How can a protein grip a surface rich in charged and polar side chains that water already solvates well? Whatever it buries must be compensated by hydrogen bonds, paired charges or close packing. That is the problem at this site on NADP-dependent isocitrate dehydrogenase from Gammaproteobacteria, where helices flank a short loop.

Target sequence: LALGASLEDLAIKTRDAKIKVLADTLSQANKDFLDNDKSPRRKVGELDPRGSHFYLAYYWVKALAEQTGNAELNAKFEPIYIELKANKDKIVKELNDA

Starting nanobody (VHH): EVQLVESGGGLVQPGGSLRLSCAASGFTFSSYHMSWVRQAPGKGLEWIGRITKRGLTFYNPSLESLVTISRDNSKNTLYLQMNSLRAEDTATYYCARVGDGTISPSTGMDYWGQGTTVTVSS

Structure prediction before any mutation:
Amino acid sequence: LALGASLEDLAIKTRDAKIKVLADTLSQANKDFLDNDKSPRRKVGELDPRGSHFYLAYYWVKALAEQTGNAELNAKFEPIYIELKANKDKIVKELNDA
Amino acid sequence: EVQLVESGGGLVQPGGSLRLSCAASGFTFSSYHMSWVRQAPGKGLEWIGRITKRGLTFYNPSLESLVTISRDNSKNTLYLQMNSLRAEDTATYYCARVGDGTISPSTGMDYWGQGTTVTVSS
């Protein structure tokens, strides 16, 4: 019982810390997305909404692959980022053509 | 004692190439992400890029076509290859270790070298 209560508390704290890394990397991704748009006044309509959502997801995966706040998330997203980076132009083209 | 010592700087002509080295000691090099940063005279710090402990690289988009970061964990050495150098690439180049708990690619560097100076001039 006492060990089980300690494991539950640890699970909650671990979940909260993981959620914080996810939120902080998403904030970094939003920053990267905006920085690469170069201007809030650019004609964003030239980028299809699906292509725009891809870029936000791409920058989020990038931030997760790059961060040192949570090793499990870093290890999980490194191979995903590698695949996305290698196929980025193809994926964006396919989304725009659809 | 964490030490990072950059080398390989010097005078190079525009269009030239240069490879900088960073010798690391006092910590388990293979366990840390590493970064390169530069500072042009009279300017602020400009992040160049990061390499994970596993070798995955991330670059400042404005420099990505000009630079390549690599590492040799067996030699405890970080490298920066620079090509097609321009006068605006004149700067002091710093090697830095990325600390734990870092989210932002341009922050979280906990130990820095003294820097090596690159001058691009005809």
């Amino acid at each position: 019982l006492a060990l089980g209560a300690s494991l539950e508390d640890l699970a909650i704290k671990t979940r909260d810390a993981k959620i914080k890394v996810l939120a902080d990397t998403l904030s970094q991704a939003n920053k990267d997305f905006l920085d690469n748009d170069k201007s809030p006044r650019r004609k964003v309509g030239e980028l299809d909404p699906r292509g725009s959502h891809f870029y936000l997801a791409y920058y989020w995966v990038k931030a997760l692959a790059e961060q040192t706040g949570n090793a499990e998330l870093n290890a999980k997203f490194e191979p995903i980022y590698i695949e996305l980076k290698a196929n980025k132009d193809k994926i964006v083209k396919e989304l725009n053509d659809a | 004692e964490v030490q990072l010592v950059e080398s390989g700087g010097g005078l190079v002509q525009p269009g030239g190439s240069l490879r900088l080295s960073c010798a690391a000691s006092g910590f388990t090099f293979s366990s840390y992400h590493m970064s390169w940063v530069r500072q042009a005279p009279g300017k602020g710090l400009e992040w160049i890029g990061r390499i994970t402990k596993r070798g995955l690289t991330f670059y400042n988009p404005s420099l990505e076509s000009l630079v390549t970061i690599s590492r040799d964990n067996s030699k405890n050495t970080l490298y920066l290859q620079m090509n097609s150098l321009r006068a605006e690439d004149t700067a002091t180049y710093y090697c830095a270790r990325v600390g734990d708990g870092t989210i932002s690619p341009s922050t979280g560097m906990d130990y820095w070298g003294q820097g090596t100076t690159v001058t691009v001039s005809s």

All structures and outcomes here are computed predictions, not measurements. Residues are numbered sequentially along each chain, not by an antibody scheme.

Of the nanobody's binding loops, CDR1 touches target Thr68, CDR2 lies against helical residues including Glu66, Glu78 and Tyr81, and CDR3 reaches from the target's Thr68 loop to its Asp24 helix. Each step makes one substitution in the incumbent, the best design so far.

## Step 1: T102S

Is the T102S variant predicted to bind worse than the starting design?

Result: No, it is predicted to bind better, and it becomes the incumbent. Threonine and serine at this CDR3 position make the same backbone hydrogen bonds with target Thr68, so the contacts do not explain the gain. Losing threonine's methyl branch may let the loop settle more comfortably.

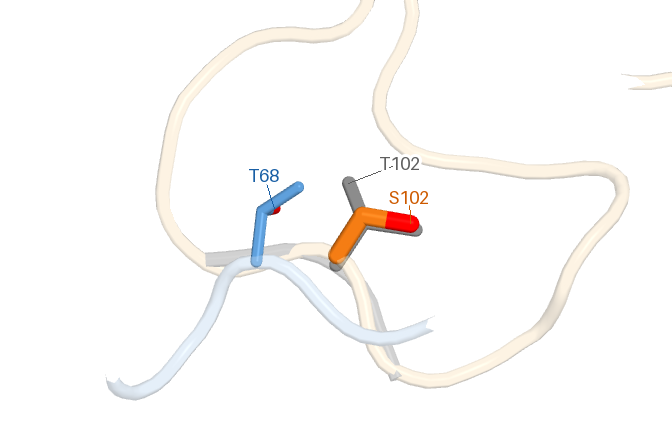
T102S beside target Thr68, with the old side chain gray, the new one orange and the target's residues blue. Throughout, dashed lines are the polar contacts of just the one model drawn; some don't hold up in repeat predictions, and the text doesn't count them.

## Step 2: G99N

Following G99N, how does predicted binding compare with the incumbent's?

Result: It is worse, so Gly99 stays. This CDR3 glycine hydrogen-bonds through its backbone to target Thr68, whereas the asparagine variant cannot be placed with confidence. The bond may depend on a close approach or a backbone shape that glycine allows.

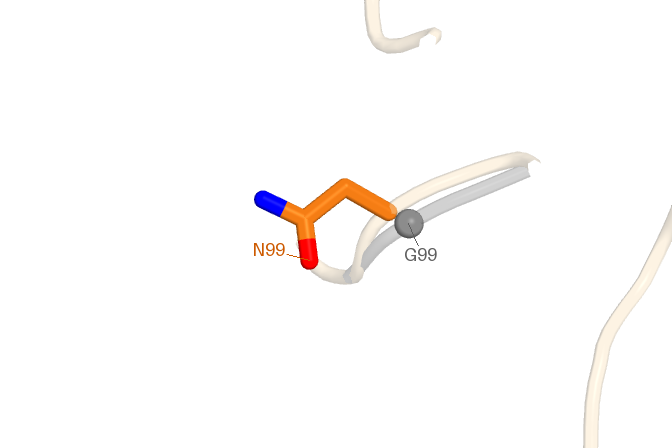
G99N, with no target residue near enough to be drawn.

## Step 3: I103Y

Is the I103Y variant expected to bind the target worse?

Result: Yes, the prediction is worse. Ile103 in CDR3 rests against the target's helical Asp24 and Thr25, and with tyrosine no reliable binding arrangement emerges. The long ring may fit poorly where a compact hydrocarbon sits well. Isoleucine is kept.

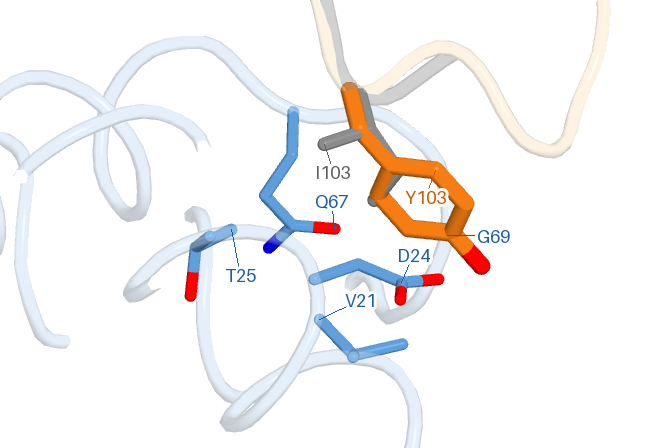
I103Y with target Val21, Asp24, Thr25, Gln67 and Gly69.

## Step 4: S102L

Would S102L leave predicted binding unaffected?

Result: No, it drops sharply, and serine stays. The binder's Ser102 bonds backbone to backbone with target Thr68, but the leucine variant's position is uncertain. Together with serine's edge over threonine, this suggests that bulk is unwelcome here.

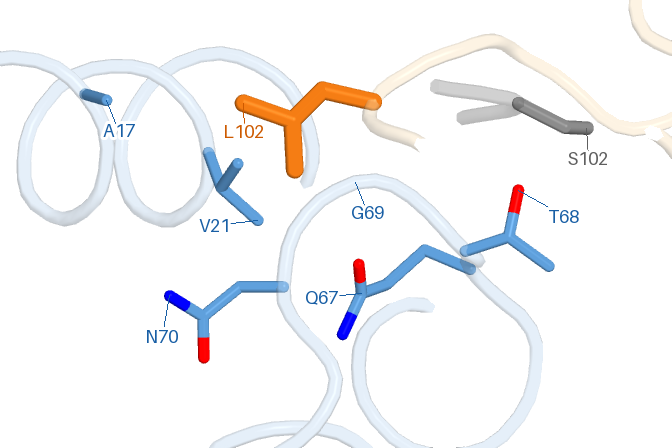
S102L laid onto the earlier design's pose, near target Ala17, Val21 and Gln67 through Asn70.

## Step 5: G101L

Does G101L bring a gain in predicted affinity?

Result: No, it brings a loss, so glycine remains. Gly101 in CDR3 also hydrogen-bonds through its backbone to target Thr68, and leucine leaves the docking in doubt. A side chain here may crowd the target or reshape the binder's loop.

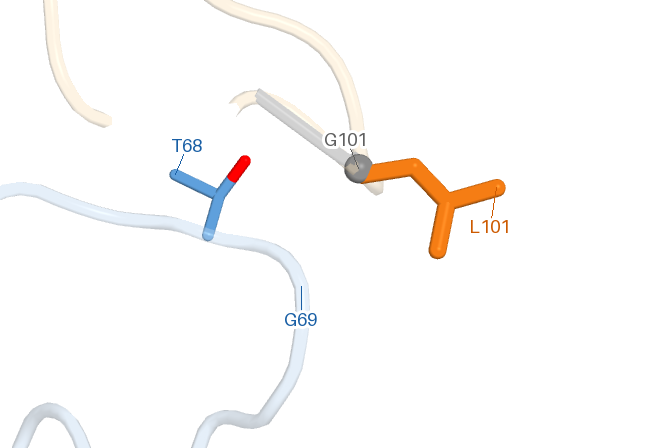
G101L beside target Thr68 and Gly69.

## Step 6: I103Q

Is the I103Q variant modelled as a worse binder than the incumbent?

Result: Yes, far worse, and Ile103 is retained. Its packing against target Asp24 and Thr25 gives way to an uncertain interface. Glutamine and tyrosine both add length and a polar end, so this patch probably prefers a compact nonpolar partner. Even polar target residues offer carbon atoms to pack against.

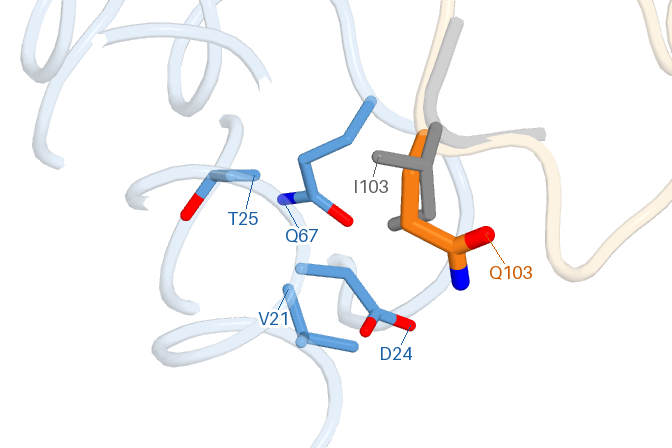
I103Q with target Val21, Asp24, Thr25 and Gln67.

## Step 7: H33S

After H33S, how does the binder compare with the incumbent?

Result: It is predicted to bind comparably, and the incumbent stands. His33 in CDR1 leans on target Thr68, which the shorter serine scarcely reaches. Histidine's contact apparently brings little net benefit.

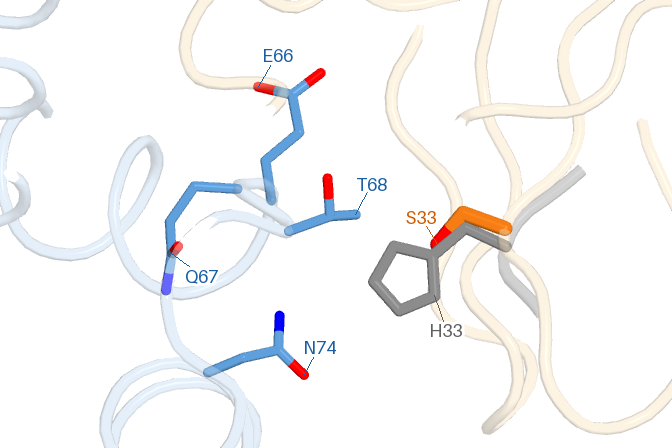
H33S with target Glu66, Gln67, Thr68 and Asn74.

## Step 8: F58V

Should we expect the F58V variant to bind worse?

Result: Yes, predicted binding is far worse, so Phe58 stays. This CDR2 ring lies across target Lys62, Ala65, Glu66 and Tyr81, while valine yields no dependable placement. A short, branched side chain probably cannot span that helical surface.

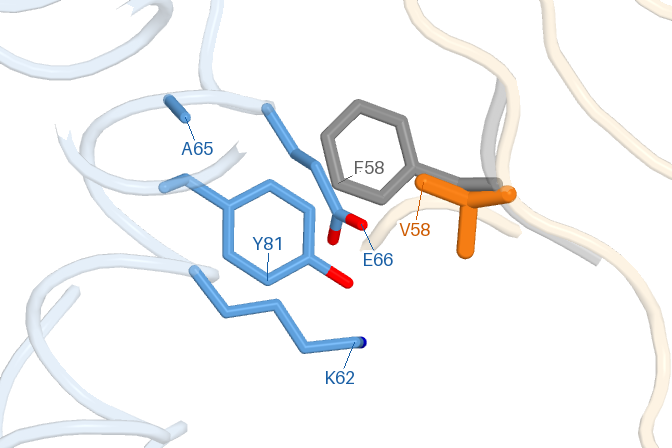
F58V facing target Lys62, Ala65, Glu66 and Tyr81.

## Step 9: P105N

Is it true that P105N leaves computed binding unchanged?

Result: No, it falls, and proline is kept. Pro105 in CDR3 sits against target Gln28 and Glu66, but the asparagine variant's contacts are uncertain. Proline's ring both restrains the backbone and supplies nonpolar surface, and either could matter.

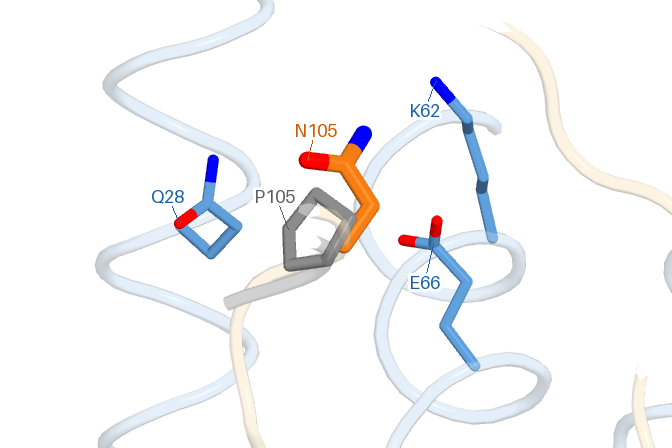
P105N with target Gln28, Lys62 and Glu66.

## Step 10: F58L

Is F58L predicted to raise affinity?

Result: No, predicted affinity falls steeply, and Phe58 remains. Its packing on target Lys62, Ala65, Glu66 and Tyr81 again gives way to an unreliable arrangement. Leucine and valine are both hydrophobic, so the ring's breadth and flatness seem to be what count.

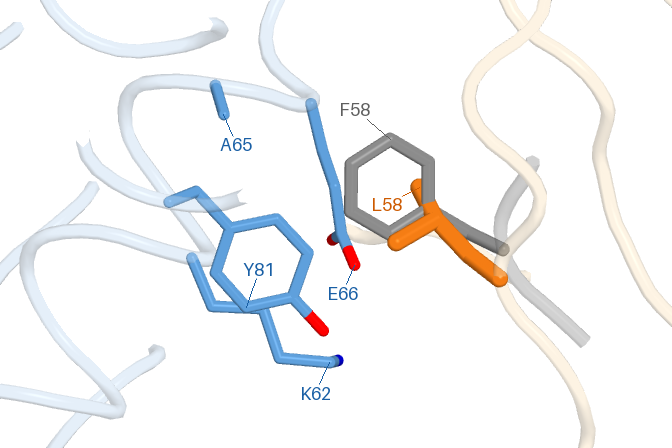
F58L facing target Lys62, Ala65, Glu66 and Tyr81.

## Step 11: H33F

Is the H33F variant predicted to be worse at binding than the incumbent?

Result: No, far better, and it takes over, carrying T102S with it. Where the binder's His33 packs only against target Thr68, Phe33 also reaches Glu66 and Asn74. A nonpolar ring probably covers more surface at a lower cost in shedding water. That would fit serine's neutral result: a residue that is cheap to lose may be underusing its position.

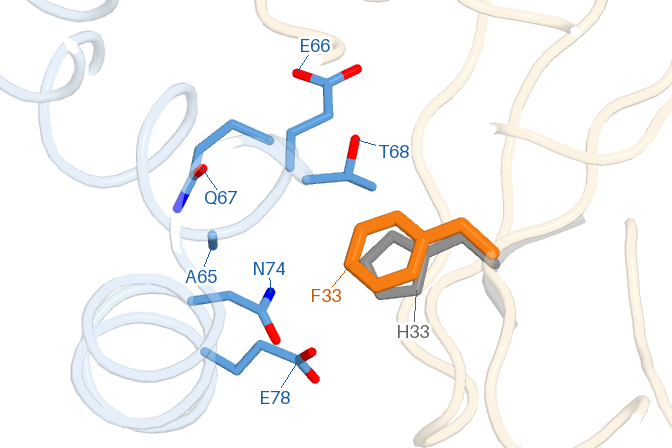
H33F among target Ala65, Glu66, Gln67, Thr68, Asn74 and Glu78.

## Step 12: S104T

With S104T, how does modelled binding compare with the incumbent's?

Result: It is about the same, so the substitution is not adopted. Ser104 in CDR3 only grazes target Gln28, while threonine hydrogen-bonds to it. The new bond may merely replace one with water.

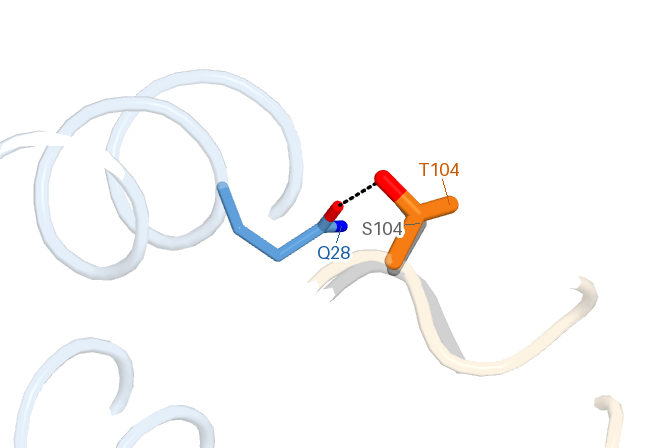
S104T beside target Gln28.

## Step 13: S102Y

Is the S102Y variant expected to bind less well?

Result: Yes, it is predicted to be worse, and Ser102 stays. The backbone hydrogen bonds with target Thr68 survive, and the binder's Phe33 and Ile103 even gain packing against target Gln67. These contacts do not explain the loss, although it fits a preference for a small residue, since threonine and leucine also trail serine.

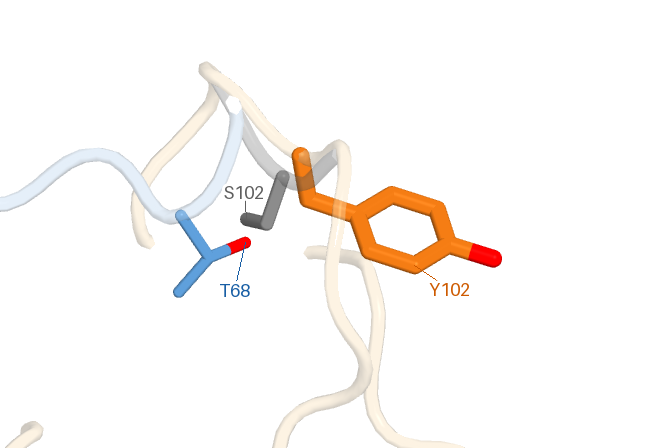
S102Y beside target Thr68.

## Step 14: D100N

Would predicted binding be unaffected by D100N?

Result: Yes, essentially, and Asp100 is retained. Either residue at this CDR3 position only brushes target Thr68, so the negative charge seems to matter little.

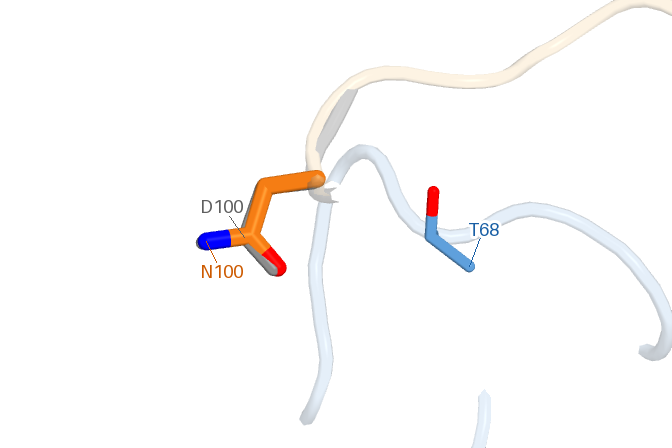
D100N beside target Thr68.

## Step 15: S104G

Is S104G a predicted gain in affinity?

Result: Yes, computed affinity improves, and this variant becomes the incumbent. The binder's Ser104 lightly touches target Gln28, and glycine just skims Gln28 and Glu66. Meanwhile, binder Pro105 loses its packing against Gln28. The contacts offer no clear reason for the gain, but glycine may permit a loop shape that is awkward for both serine and threonine.

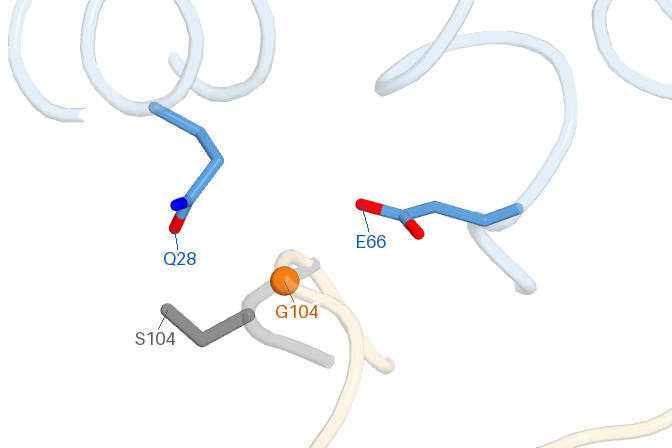
S104G with target Gln28 and Glu66.

## Step 16: V98H

Is the V98H variant predicted to bind more weakly than the incumbent?

Result: Yes, far more weakly, so valine stays. Val98 in CDR3 hardly meets target Thr68, yet histidine leaves the complex without a trustworthy arrangement. So faint a contact explains little, and valine may instead support the loop's shape.

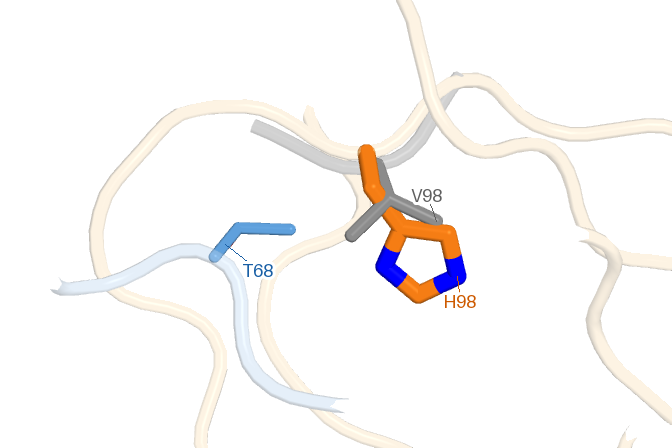
V98H beside target Thr68.

## Step 17: R50P

Following R50P, how does the binder fare against the incumbent?

Result: It is predicted to bind far worse, and arginine is kept. In the incumbent, Arg50 of CDR2 hydrogen-bonds to the backbone of target Glu66, whereas the proline variant has no clear placement. Proline cannot donate that bond and may also distort the nanobody's own strand.

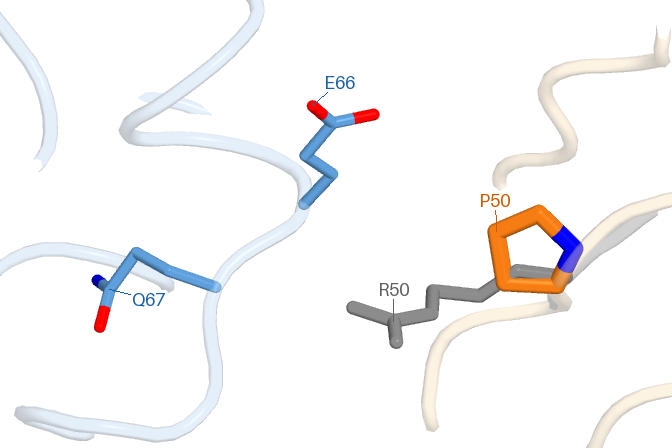
R50P laid onto the earlier design's pose, with target Glu66 and Gln67.

## What the target asks of a binder

The best design combines H33F, T102S and S104G. It is predicted to bind far better than the start, with a confidently modelled interface.

Final sequence: EVQLVESGGGLVQPGGSLRLSCAASGFTFSSYFMSWVRQAPGKGLEWIGRITKRGLTFYNPSLESLVTISRDNSKNTLYLQMNSLRAEDTATYYCARVGDGSIGPSTGMDYWGQGTTVTVSS

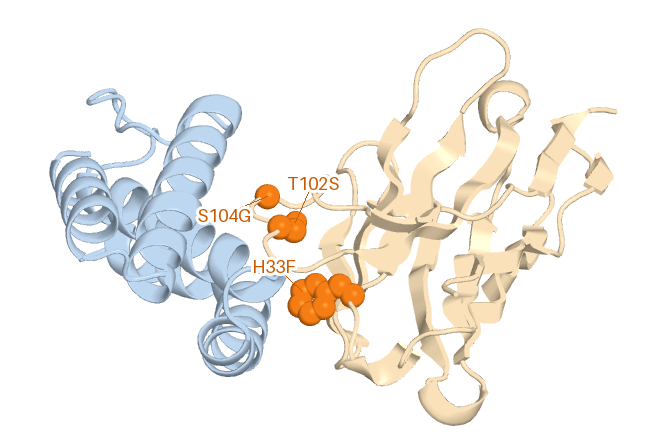
The final complex, with the target pale blue, the binder pale orange and the side chains that differ from the start as orange spheres.

At the target's Thr68 loop, the predictions favor backbone hydrogen bonds from small binder residues: Gly99, Gly101 and Ser102. Further along CDR3, they favor compact, nonpolar Ile103 against target Asp24 and Thr25, followed by flexible Gly104 and rigid Pro105. Binder position 100 accepts either aspartate or asparagine.

Around target Glu66, they favor phenylalanine rings at binder positions 33 and 58, with Arg50 donating a hydrogen bond to the target's backbone. The binder's Thr52, Arg54 and Leu56 gather around target Glu78, with Arg54 forming a salt bridge, and framework Glu64 pairs with target Lys85. Those latter positions are not varied, so their preferences remain open.

The predictions argue against bulk at binder positions 99, 101 and 102, long polar-tipped side chains at 103, and smaller aliphatic ones at 58. They also disfavor histidine at 98, asparagine at 105 and proline at 50. Overall, they favor a binder that meets the target's loop with its backbone and covers the neighboring helices with well-fitted nonpolar side chains.